User: What surface does this 63-residue minibinder cover on its target, the MD-2-related lipid-recognition domain-containing protein from Cellia?

Target: MSLLQNRLIPVLVILSVGQSVSIAKYKIIPFITHANVTSNPSFVNATFEIISTLSENRINFDFTVVQPIAGPRLTVVLWLNVGSGLLQAPFYNQTIDVCSLIKNPGTHRLVQIVYREFRRHGNVPSKCPFPAGLYKFRDISTNQMRLPPFFTQSNFMVDVIGLTSLTKAHTLDTRWYGVINHVKCTPTERC

Starting binder: DDAASDDVDSFDRDEALRELRRLARLLRSGGGSRAIKQRFLRILANLDDDDDWLEFYRAFRRQ

Advisor: It covers three target stretches: Ala89 to Gln94, largely strand; a mostly helical segment around Arg109; and the loop from Pro148 to Phe150. All structures and binding effects here are computed, not measured.

User: In the first round, how do the binder mutations valine 8 to aspartate, lysine 37 to glutamate and aspartate 50 to glutamate affect affinity?

Advisor: Predicted affinity rises greatly, making this the current lead. The pose shifts, but position 50, in helix 3, keeps its salt bridge to target Arg109, and the other two make no lasting contact before or after. The contacts don't explain the gain.

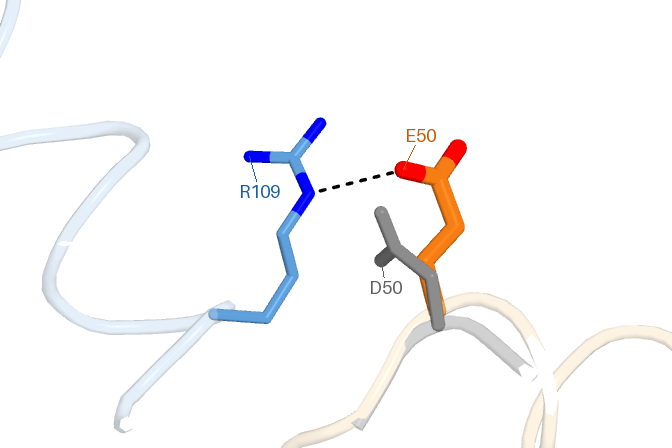
Aspartate 50 (gray) to glutamate (orange), with target Arg109 (blue). Each close-up shows one of several predicted models, with close polar atoms joined by dashes; the text follows the consensus of the predictions, so the two can differ.

User: Is the current lead improved by arginine 42 to aspartate and tryptophan 53 to phenylalanine?

Advisor: It appears not; predicted binding worsens sharply, with no reliable pose. In the lead, Arg42 lies against target Ala89 and Phe91, and Trp53 against target Arg109, Leu110, Pro148 and Phe150. A smaller ring may not span that patch.

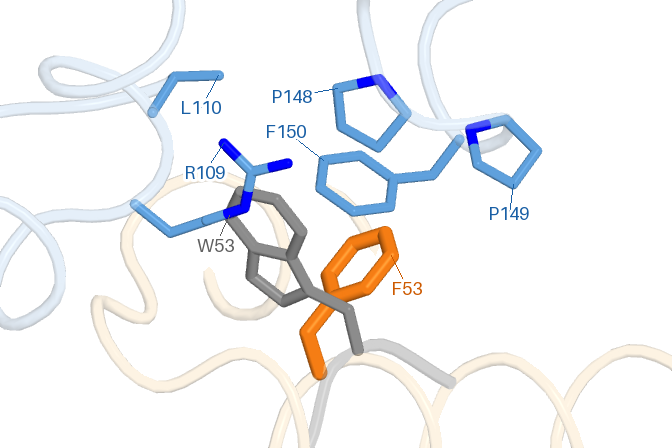
Tryptophan 53 to phenylalanine, overlaid on the earlier pose, with target Arg109, Leu110 and Phe150.

User: With phenylalanine 11 to tyrosine and leucine 41 to phenylalanine, does it bind more tightly?

Advisor: No, far less tightly in the prediction. Binder Phe11 has no stable contact, while Leu41, in helix 2, rests on target Phe91, where a bulkier ring might not fit.

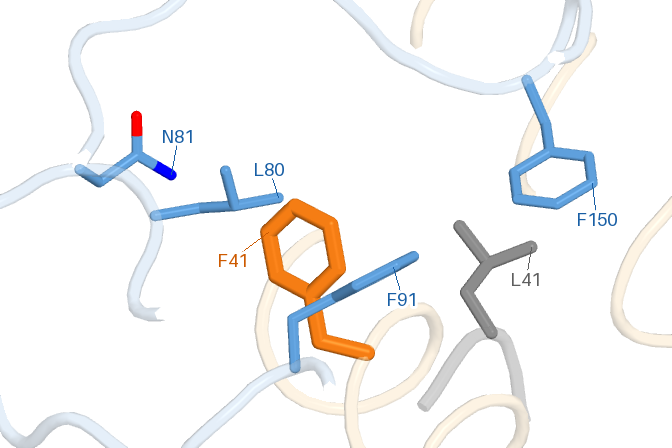
Leucine 41 to phenylalanine, with target Phe91 and Phe150.

User: If the lead acquires leucine 44 to methionine, aspartate 48 to serine and glutamate 50 to tyrosine, which way does binding move?

Advisor: Steeply downward, as modelled. Binder Leu44 touches target Phe150, and the binder's loop residue Asp48 hydrogen-bonds to target Tyr92 and the backbone of Arg109 and Leu110. Removing both acids plausibly undoes that network and the salt bridge.

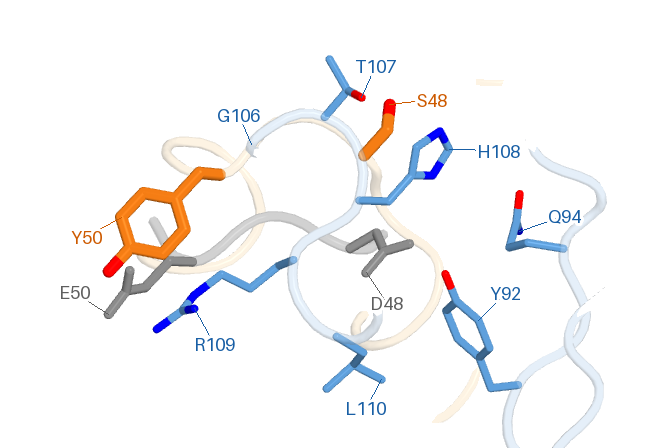
Aspartate 48 to serine and glutamate 50 to tyrosine, with target Tyr92, Arg109 and Leu110.

User: Would glutamate 50 to lysine and tryptophan 53 to arginine help or hurt?

Advisor: They are predicted to hurt badly. Both original residues contact target Arg109, which may repel two positive replacements.

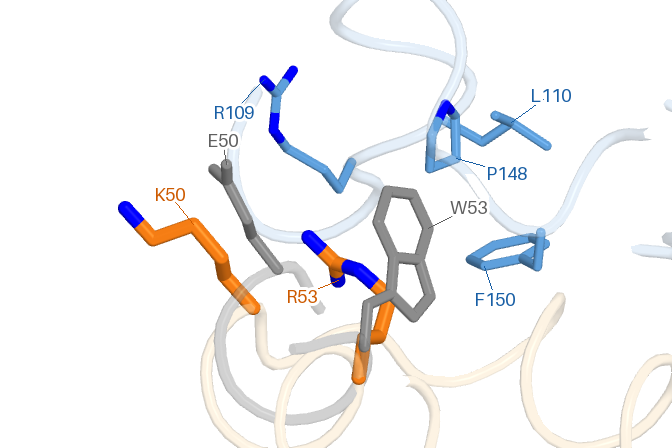
Tryptophan 53 to arginine and glutamate 50 to lysine, overlaid on the earlier pose, with target Arg109 and Phe150.

User: Do alanine 3 to glutamine and leucine 44 to isoleucine improve recognition?

Advisor: No, computed recognition is much worse. Binder Ala3 lies outside the interface, so I suspect position 44, where isoleucine's branching near the backbone could suit helix 2 or target Phe150 poorly.

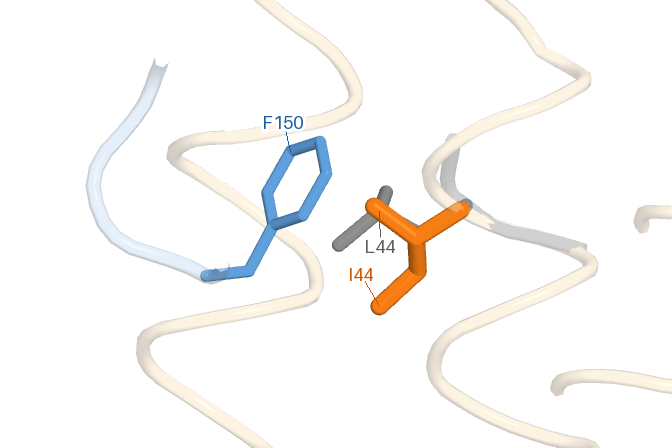
Leucine 44 to isoleucine, with target Phe150.

User: Evaluate glutamate 50 to lysine with arginine 61 to leucine.

Advisor: Predicted affinity drops steeply. Binder Arg61 has no regular target partner, so reversing the charge facing target Arg109 is the likelier cause.

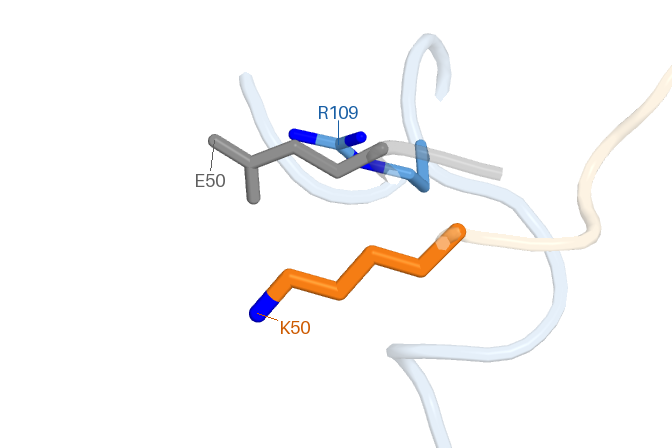
Glutamate 50 to lysine, with target Arg109.

User: Is the binder improved by leucine 41 to glutamine and glutamine 63 to arginine?

Advisor: Apparently not; modelled binding is far weaker. The binder's terminal Gln63 is off the interface, but position 41 turns polar against target Phe91. Taken with the phenylalanine variant, this suggests that both size and hydrophobicity matter there.

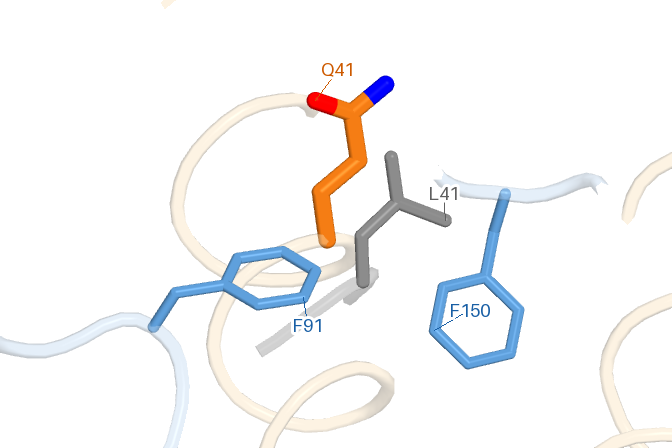
Leucine 41 to glutamine, overlaid on the earlier pose, with target Phe91 and Phe150.

User: Do aspartate 49 to serine, arginine 61 to glutamine and glutamine 63 to arginine tighten binding?

Advisor: No, it is predicted to loosen greatly. Asp49, in the binder's loop, only grazes target Arg109, and the others have no lasting contact, so the contacts offer little explanation.

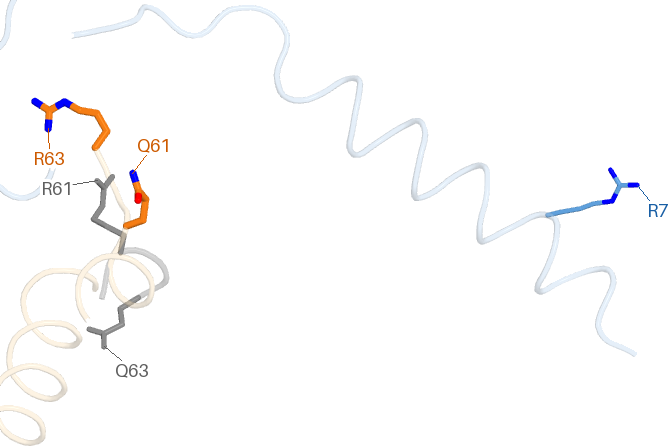
Arginine 61 to glutamine and glutamine 63 to arginine, with target Arg7.

User: Where would binding go with alanine 4 to methionine, leucine 44 to alanine and glutamate 50 to asparagine?

Advisor: Far downward, by prediction. Binder Ala4 is outside the interface, but alanine at 44 offers target Phe150 less surface, and neutral asparagine cannot form a salt bridge with target Arg109. Either could matter.

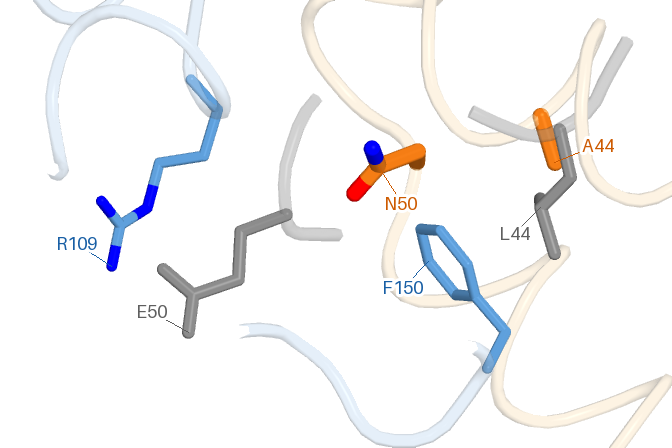
Glutamate 50 to asparagine and leucine 44 to alanine, overlaid on the earlier pose, with target Arg109 and Phe150.

User: Would arginine 42 to lysine and glutamate 50 to asparagine help or hurt?

Advisor: Hurt, and heavily, as computed. Lysine keeps the charge but may fit differently against target Ala89 and Phe91, while target Arg109 again loses an acidic partner.

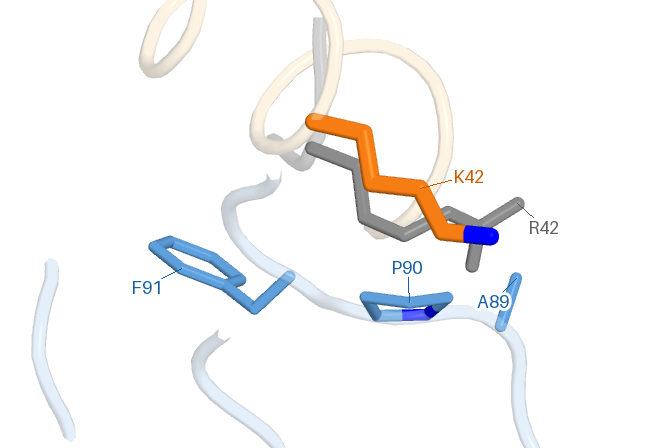
Arginine 42 to lysine, with target Ala89, Pro90 and Phe91.

User: Do glutamate 55 to arginine and arginine 61 to lysine confer better recognition?

Advisor: Yes, predicted recognition improves, and this becomes the current lead. Neither helix 3 position steadily touches the target before or after, so direct contacts don't account for it.

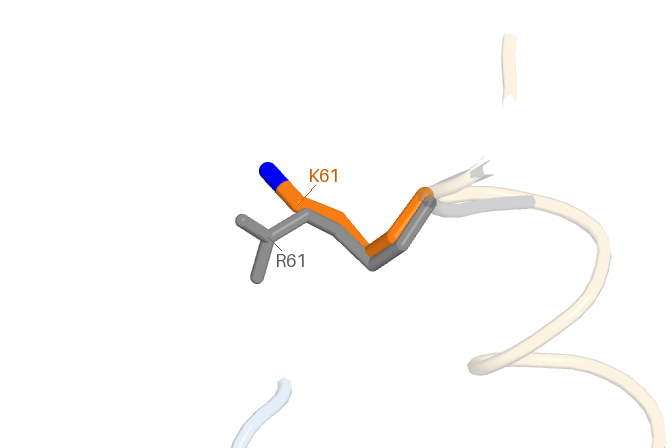
Arginine 61 to lysine, with no target residue near enough to draw.

User: What do leucine 17 to arginine and alanine 24 to leucine do to affinity?

Advisor: Computed affinity increases, and both mutations join the current lead. These helix 1 positions stay off the interface, so the effect may be indirect.

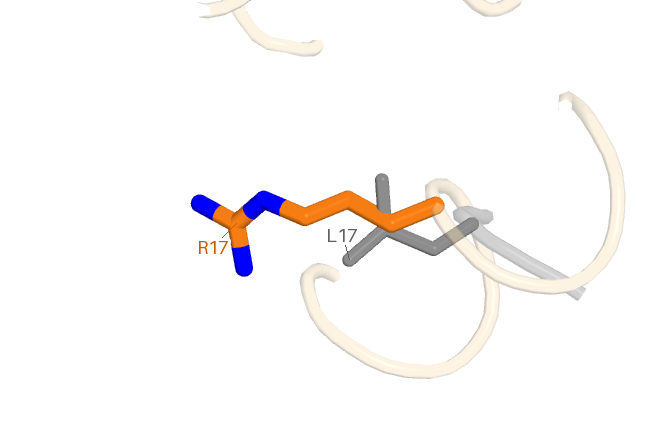
Leucine 17 to arginine, with no target residue near enough to draw.

User: Is that lead improved by glutamate 50 to aspartate and tyrosine 57 to tryptophan?

Advisor: It appears not; predicted binding is about the same, so the lead stands. Aspartate keeps the salt bridge to target Arg109. In helix 3, tryptophan still covers target Pro149 and Phe150 but loses tyrosine's hydrogen bond to the Pro149 backbone, suggesting that bond is dispensable.

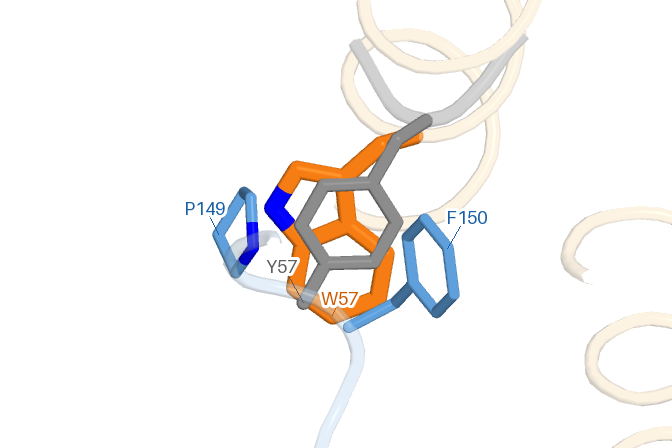
Tyrosine 57 to tryptophan, with target Pro149 and Phe150.

User: Does a variant with arginine 42 to asparagine, asparagine 46 to serine and tryptophan 53 to phenylalanine bind more tightly?

Advisor: No, it is expected to bind far less tightly. Binder Asn46, in helix 2, hydrogen-bonds to target Gln94 and the backbone of Phe91 and Asn93. Serine may be too short for this, though the other mutations also shrink interface residues.

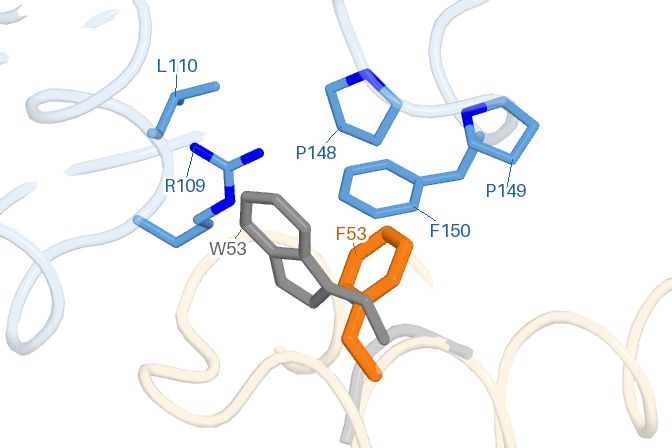
Tryptophan 53 to phenylalanine, overlaid on the earlier pose, with target Leu110, Pro148 and Phe150.

User: Suppose the lead acquires arginine 42 to alanine, asparagine 46 to methionine and tryptophan 53 to asparagine. Which way does binding move?

Advisor: Sharply downward in the prediction. Methionine lacks the amide that bonds to the target's strand, and the other replacements offer less packing surface. This round cannot separate those effects.

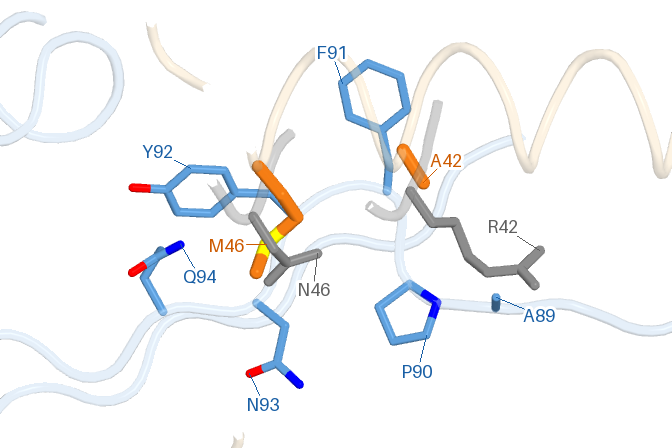
Asparagine 46 to methionine and arginine 42 to alanine, with target Ala89 through Gln94.

User: Would arginine 13 to lysine and alanine 45 to serine help or hurt?

Advisor: They hurt modelled binding severely. Binder Arg13 only brushes target Thr107, whereas Ala45, in helix 2, nestles against target Phe91 and Phe150. A hydroxyl may be unwelcome beside those rings.

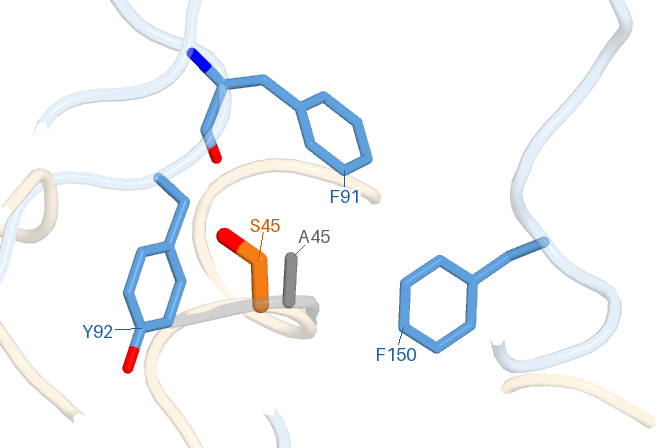
Alanine 45 to serine, overlaid on the earlier pose, with target Phe91, Tyr92 and Phe150.

User: Do arginine 42 to leucine, tryptophan 53 to tyrosine and tyrosine 57 to glutamate improve recognition?

Advisor: No, predicted recognition worsens greatly. Leucine may alter packing on target Phe91, while a smaller ring at 53 and a charge at 57 probably suit the target's nonpolar loop around Phe150 poorly.

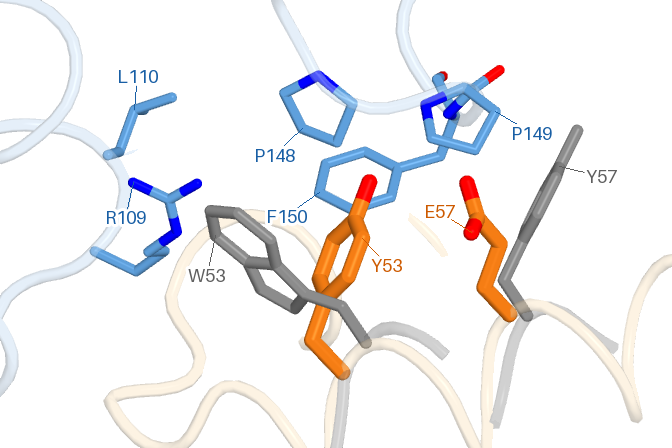
Tryptophan 53 to tyrosine and tyrosine 57 to glutamate, overlaid on the earlier pose, with target Arg109, Pro149 and Phe150.

User: Which design comes out best, and what does this target want?

Advisor: The best is the lead from round 13: DDAASDDDDSFDRDEARRELRRLLRLLRSGGGSRAIEQRFLRILANLDDEDDWLRFYRAFKRQ

It is predicted to bind far better than the start, and carries Asp8, Arg17, Leu24, Glu37, Glu50, Arg55 and Lys61. Of these, only Glu50 steadily contacts the target.

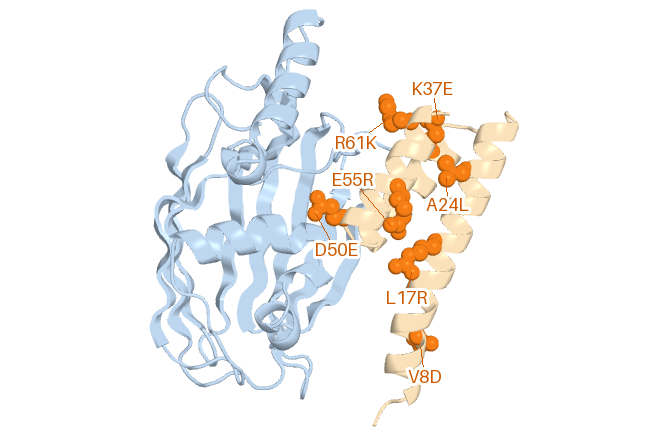
The final complex, with the target pale blue, the binder pale orange and side chains that differ from the start as orange spheres.

The predictions favor keeping the original interface chemistry. On the binder, that means nonpolar Leu41, Leu44 and small Ala45 against target Phe91 and Phe150, with Arg42 alongside; tryptophan at 53; and an aromatic, tyrosine or tryptophan, at 57. They also favor binder Asn46 and Asp48 for hydrogen bonds to the target backbone, and an acid at 50 facing target Arg109.

They disfavor variants that reshape the nonpolar residues of helix 2 or make them polar, replace Trp53, or remove those hydrogen bonds or the salt bridge. Each preference is an inference, since mutations always come in groups, and even changes away from the interface move predicted binding in both directions.